# Reading an AntB–nanobody interface, one replacement at a time

Target: AntB from Clostridium: MELIKITEENGKQLVSGKELHQFLEVGRDFSTWIKERIKKYDFIENNDFTVLVTTPQNGGVAKDYIVTIEMAKELSMVENNSKGQAARKYFIQCEKNIKEIKQLSPMDQLRLQYSVLEEQDQKINLVDERVFKLENIMTIDYSQQEELRTLATRKVVAILGGKDTPAYKELNKKAFSSMWKDYKRIVDVNSYKNTAVKDLLFARQVIIDWKPNRELELMIKGANIGRRG

Starting nanobody, numbered sequentially along its chain: QVQLQESGGGLVQPGGSLRLSCAASGDGFSEYYVGWYRQAPGHQRELVAVKSIRGATRYTESVKGRFTISRDNARKMVYLQMNSLKPEDTAVYYCNANDLGTGSSDDSDYRYWGQGTQVTVSS

All the structures and outcomes below are computed; no experiment has checked any of them.

## 1. Gly101→Asn

Gly101 sits in CDR3 of the binder. What happens when this residue, which has no side chain, is given a polar one by Gly101→Asn?

Prediction: the candidate ranks lower than the starting design, which remains the best design so far. Gly101 had joined its backbone to that of the target's Asn213 through a hydrogen bond. With Asn101 the model settles on no trustworthy placement, so no new contact can be read. One inference is that the added side chain needs room that glycine left free.

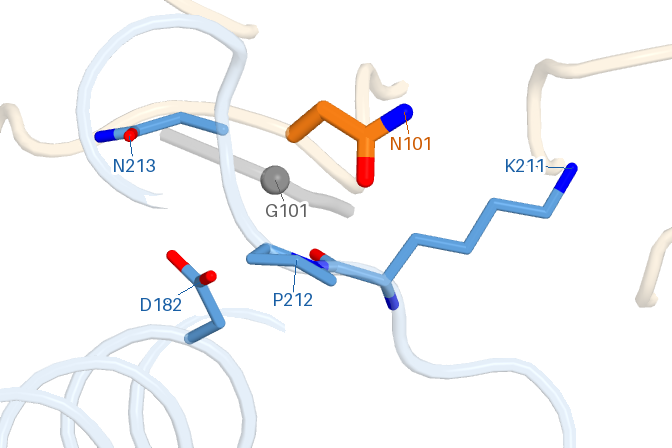
Close-up of Gly101→Asn, with the old side chain in gray, the new one in orange and the target's Asp182, Lys211, Pro212 and Asn213 in blue. In every panel, a dashed line is a polar contact in that particular model; the discussion ignores those that don't recur across predictions.

## 2. Gly101→Asp

Asp is close to Asn in size but carries a negative charge. How does Gly101→Asp fare at the same CDR3 position?

Prediction: this candidate is expected to be a much weaker binder, and the starting design stays in place. The backbone hydrogen bond to the target's Asn213 is again the contact at stake, and again the new residue has no reliable pose. The negative charge may be unwelcome near the target's Asp182, though that is only an inference.

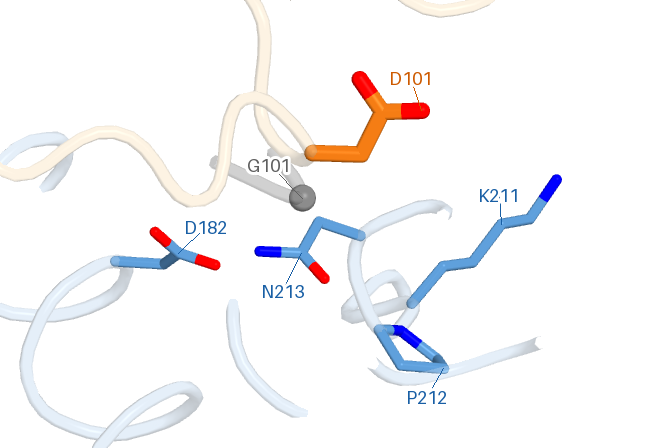
Close-up of Gly101→Asp beside the target's Asp182, Lys211, Pro212 and Asn213.

## 3. Ile53→Val

Ile53, in CDR2, rests against the target's Asp209. Does Ile53→Val, which keeps the side chain nonpolar but trims it, make a difference?

Prediction: binding is impaired, and the best design so far is unchanged. The old contact with Asp209 cannot be confirmed for Val53, because the model is unsure of the arrangement. The smaller side chain probably fills the space less well.

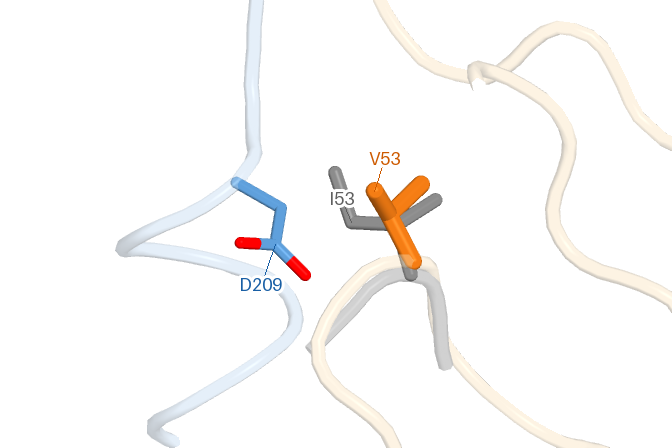
Close-up of Ile53→Val and the target's Asp209.

## 4. Ile53→Arg

The target's Asp209 is negatively charged. Would a positive side chain, introduced by Ile53→Arg, be a better neighbor for it?

Prediction: the candidate ranks far lower, so the starting design is kept. Ile53 touched Asp209 through a compact nonpolar side chain; Arg53 has no dependable placement, so a salt bridge cannot be claimed. Opposite charge alone seems not to make up for swapping a compact, nonpolar group for a long, charged one.

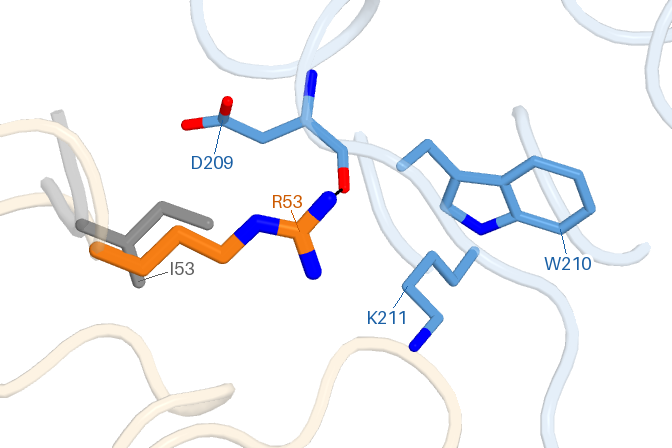
Close-up of Ile53→Arg near the target's Asp209, Trp210 and Lys211.

## 5. Tyr110→His

Tyr110 lies late in CDR3, at the fringe of the interface. What does Tyr110→His do there?

Prediction: binding is about level with the best design so far, which is retained. Tyr110 made only a marginal contact with the target's Arg185, and His110 makes no steady contact at all. With so little to lose, a near-neutral result is unsurprising.

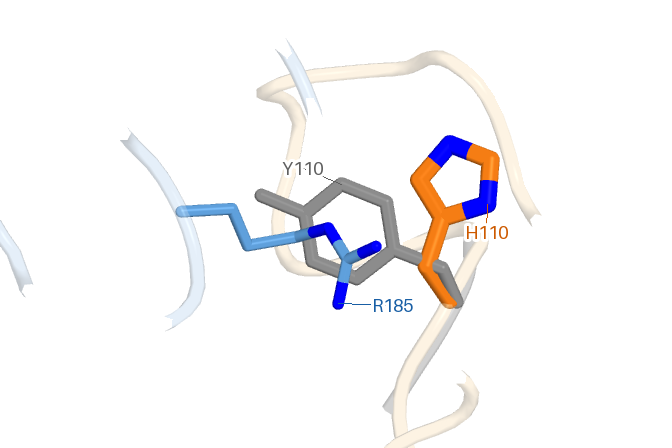
Close-up of Tyr110→His and the target's Arg185.

## 6. Tyr33→Asp + Tyr110→His

Now the same CDR1-to-CDR3 pairing of loops is tested together: Tyr33→Asp in CDR1 joins Tyr110→His in CDR3. Does the pair behave like the single replacement?

Prediction: it is predicted to bind far more weakly, and the starting design remains. Tyr33 had lain against the target's Ile186, Phe202, Val206 and Asp209, with hydrogen bonds to Asp209 and to the backbone of Gln205 and Val206. Neither new residue has a trustworthy pose. Since Tyr110→His alone was nearly neutral, suspicion falls on Tyr33→Asp, which removes an aromatic ring and likely sets a negative charge near Asp209.

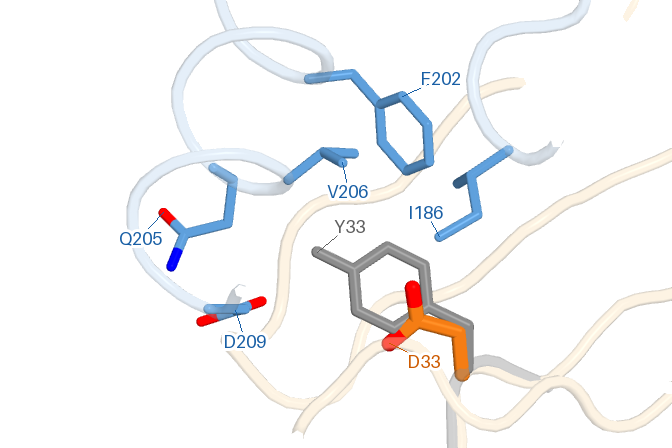
Tyr33→Asp laid onto the earlier design's pose, with the target's Ile186, Phe202, Gln205, Val206 and Asp209.

## 7. Ile53→Leu

Ile53→Leu changes the shape of the CDR2 side chain while keeping its size and nonpolar character. Is that enough to preserve binding?

Prediction: the candidate ranks about the same, and the best design so far does not change. Leu53 still rests against the target's Asp209, as Ile53 did. Elsewhere, Gly101 loses its backbone hydrogen bond to the target's Asn213, without a visible cost in rank. Matching size and polarity probably explains the tolerance.

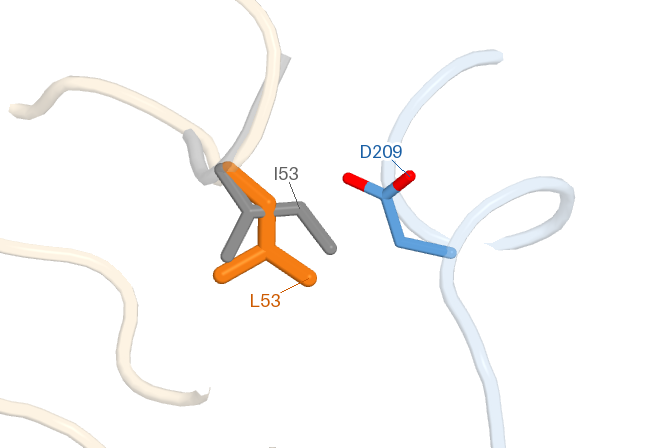
Close-up of Ile53→Leu and the target's Asp209.

## 8. Arg58→Ser + Ser104→Thr

Arg58 in CDR2 forms a salt bridge with the target's Asp199. What if it is shortened by Arg58→Ser, while Ser104→Thr adds a little bulk in CDR3?

Prediction: binding is strongly impaired, and the starting design holds its place. Arg58 had also touched Asp199 and Phe202 and hydrogen-bonded to the backbone of Val187; Ser104 used its own backbone to hydrogen-bond to Arg185. Neither replacement has a confident pose. Serine has no charge with which to keep the salt bridge, a likely part of the loss, but the pair cannot show each residue's share.

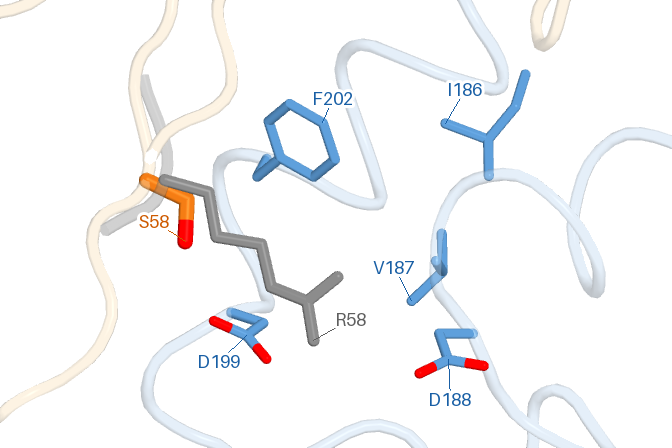
Arg58→Ser laid onto the earlier design's pose, with the target's Ile186, Val187, Asp188, Asp199 and Phe202.

## 9. Ser105→Leu

Ser105, in CDR3, lies against the target's Lys181. Can Ser105→Leu turn that into a larger nonpolar contact?

Prediction: the candidate is expected to be a weaker binder, and the best design so far stands. No reliable contact replaces the one Ser105 made with Lys181. A bulkier, greasy side chain may suit this charged neighborhood poorly.

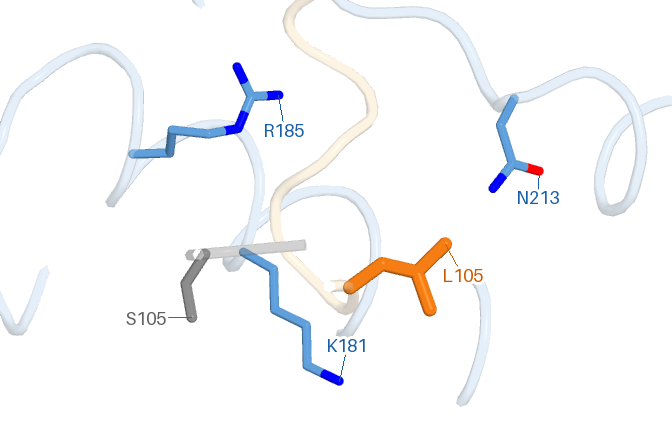
Ser105→Leu laid onto the earlier design's pose, with the target's Lys181, Arg185 and Asn213.

## 10. Arg58→Asn + Leu100→Phe

Here Arg58→Asn keeps CDR2 polar but uncharged, while Leu100→Phe puts an aromatic ring in CDR3. How does the combination rank?

Prediction: far lower, leaving the starting design in front. Arg58 supplied the contacts with the target's Val187, Asp199 and Phe202 described above, and Leu100 lay against Ile186 and Asp209. Neither new side chain is placed with confidence. Losing the positive charge opposite Asp199 probably hurts, but the effect of Phe100 cannot be separated out.

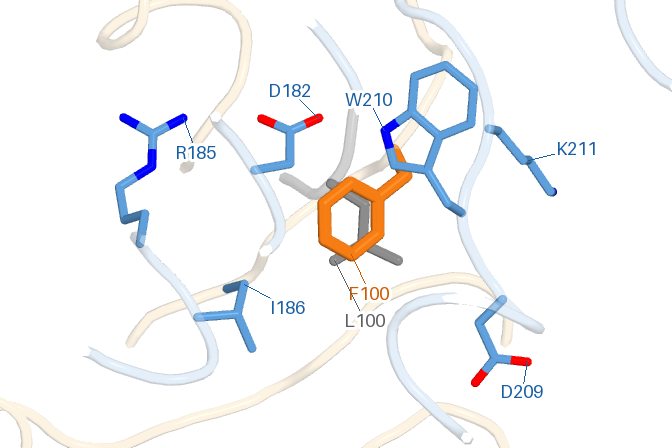
Close-up of Leu100→Phe near the target's Asp182, Arg185, Ile186, Asp209, Trp210 and Lys211.

## 11. Arg58→Gly

Arg58→Gly comes alone, removing the whole side chain. How much does the interface depend on it?

Prediction: binding is much weaker, so the starting design is retained. The salt bridge with the target's Asp199, the contact with Phe202 and the hydrogen bond to the backbone of Val187 all relied on the arginine side chain, and glycine cannot supply them. The resulting pose is uncertain, but this single replacement ties a large loss to position 58 itself.

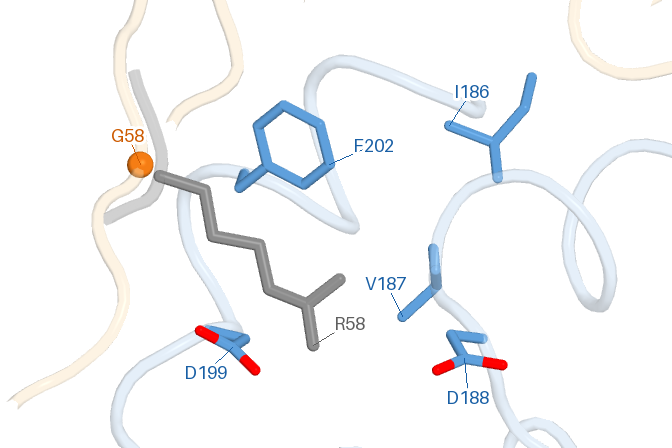
Arg58→Gly laid onto the earlier design's pose, with the target's Ile186, Val187, Asp188, Asp199 and Phe202.

## 12. Asp99→Arg

Asp99 in CDR3 uses its backbone to hydrogen-bond to the target's Arg185. What follows from reversing its side-chain charge with Asp99→Arg?

Prediction: the candidate ranks higher and becomes the best design so far, so Arg99 is carried forward. The backbone hydrogen bond to Arg185 survives, while the binder's Glu31 loses its salt bridge with the target's Lys211. These contacts do not explain the improvement.

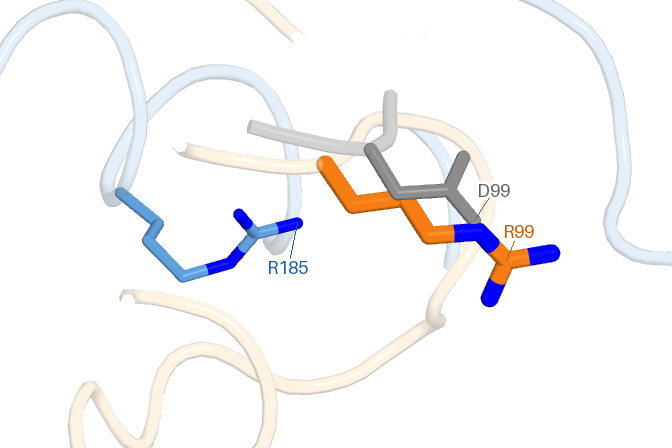
Close-up of Asp99→Arg and the target's Arg185.

## 13. Gly101→Asn + Tyr110→Ser

Gly101→Asn returns, now beside Arg99 and together with Tyr110→Ser. Does the new setting matter?

Prediction: this candidate is predicted to bind more tightly and takes over as the best design so far, carrying both replacements forward. Gly101 had made backbone hydrogen bonds to the target's Asp182 and Asn213. Asn101 instead rests on Lys211, and its side chain hydrogen-bonds to the backbone of Pro212. Ser110 lies against Arg185, where Tyr110 had no steady contact.

There are costs: Tyr33 no longer touches Asp209, Leu100 leaves Ile186, and Arg58 comes close to the like-charged Lys198. Asn101's polar contacts may help, but the gain belongs to the pair. The earlier Asn101 result came without Arg99 or Ser110, so it cannot say which of them matters.

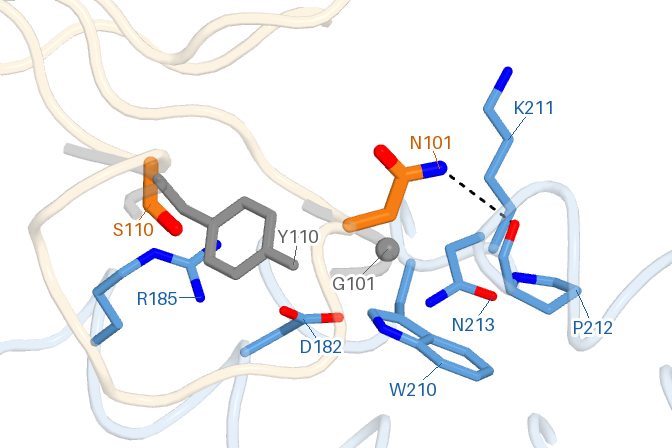
Close-up of Gly101→Asn and Tyr110→Ser, with the target's Asp182, Arg185, Trp210, Lys211, Pro212 and Asn213.

## 14. Arg54→Ser

Arg54 in CDR2 forms a salt bridge with the target's Asp209. What happens when Arg54→Ser gives that up for a short, uncharged side chain?

Prediction: binding is far stronger, and Ser54 enters the best design so far. Ser54 hydrogen-bonds to the target's Gln205 and Asp209. Around it, Leu100 moves from Asp209 to Lys211, Asn101 gains contact with Asn213, and Arg58 is no longer crowded by Lys198, though Tyr33 loses its hydrogen bond to Asp209. A small polar side chain may simply fit better here; the contacts alone do not account for so large a gain.

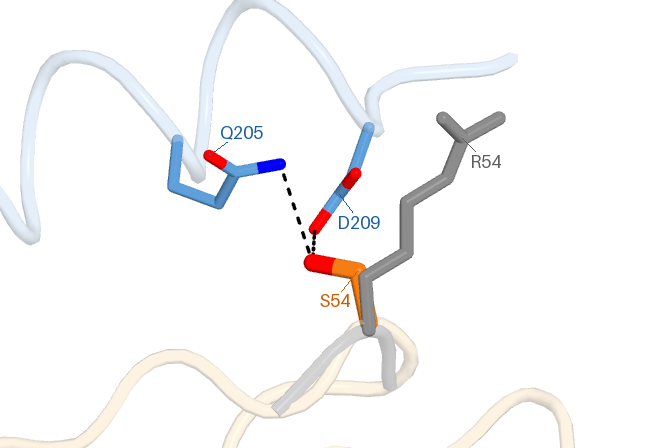
Close-up of Arg54→Ser and the target's Gln205 and Asp209.

## 15. Ser52→Thr + Gly103→Pro

Ser52→Thr enlarges a CDR2 side chain, and Gly103→Pro stiffens CDR3. Can the interface absorb both?

Prediction: the pair ranks far lower, and the design with Ser54 is kept. Thr52 does gain contact with the target's Phe202 and Gln205, where Ser52 only grazed Phe202 and Asp209. But Gly103's backbone hydrogen bond to Asp182 disappears, leaving Pro103 a slight contact with Asn213, and Ser104 loses its backbone hydrogen bond to Arg185. New contacts by Tyr33, Thr102 and Ser104 do not compensate. Proline's rigidity is a plausible cause, not an isolated one.

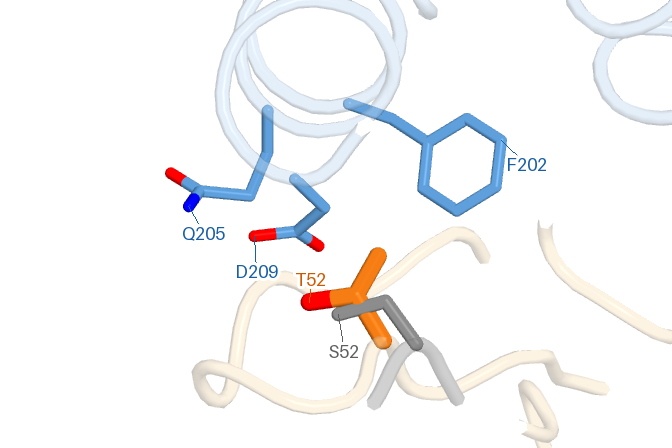
Close-up of Ser52→Thr and the target's Phe202, Gln205 and Asp209.

## 16. Ser52→Asn + Asn98→Phe

Ser52→Asn offers another polar side chain in CDR2, while Asn98→Phe swaps a polar CDR3 residue for an aromatic one. What is the effect?

Prediction: the candidate is expected to be a far weaker binder, and the best design so far is unchanged. Asn98 had touched and hydrogen-bonded to the target's Arg185; Ser52 had made only marginal contacts. Neither replacement is confidently placed. Phenylalanine's side chain cannot replace that hydrogen bond, a likely contributor, but the two effects remain entangled.

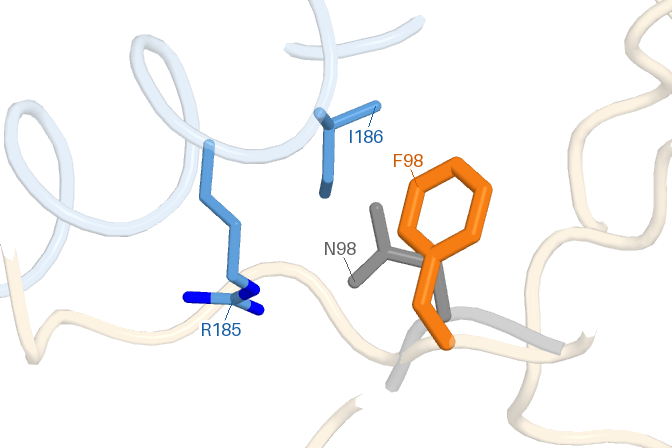
Asn98→Phe laid onto the earlier design's pose, with the target's Arg185 and Ile186.

## The final design

The overall best is the design reached with Arg54→Ser. It also carries Asp99→Arg, Gly101→Asn and Tyr110→Ser, and is predicted to bind far more tightly than the starting nanobody.

Final nanobody: QVQLQESGGGLVQPGGSLRLSCAASGDGFSEYYVGWYRQAPGHQRELVAVKSISGATRYTESVKGRFTISRDNARKMVYLQMNSLKPEDTAVYYCNANRLNTGSSDDSDSRYWGQGTQVTVSS

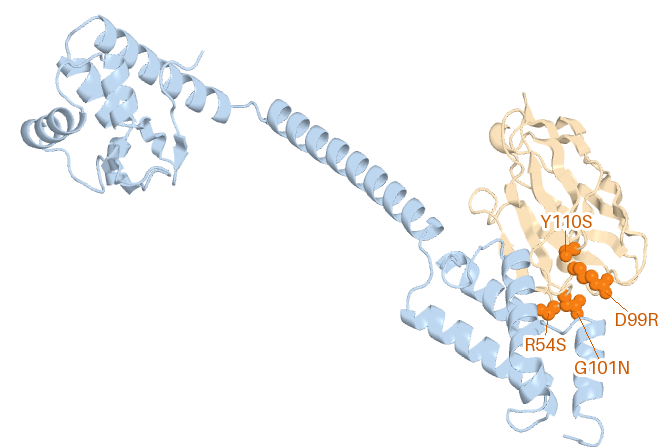
The whole final complex, with the target pale blue, the binder pale orange and the side chains that differ from the start shown as orange spheres.

## What this target wants from a binder

The predictions favor a positive, long side chain at position 58, facing the target's Asp199: every replacement of Arg58 comes with a large loss, including glycine on its own. At 53 they favor a nonpolar side chain the size of Ile or Leu; Val is too small and Arg far worse. At 54, small and polar Ser is strongly preferred to Arg, despite the lost salt bridge.

Tyr33 appears valuable for its aromatic contact with Ile186, Phe202 and Val206, although its replacement was tested only in a pair. In CDR3, backbone hydrogen bonds to Asp182 and Arg185 recur, so stiffening the loop at 103 looks risky, and a polar Asn at 98 seems worth keeping; both cautions come from paired replacements. Ser105 is better left small and polar.

Position 101 depends on its surroundings: Asn looks unfavorable in the starting design but is part of a better one alongside Arg99 and Ser110, while Asp is strongly disfavored in the one setting tried. Arg99 is favored for reasons the contacts leave open. Position 110 tolerates His, and Ser there is supported only together with Asn101.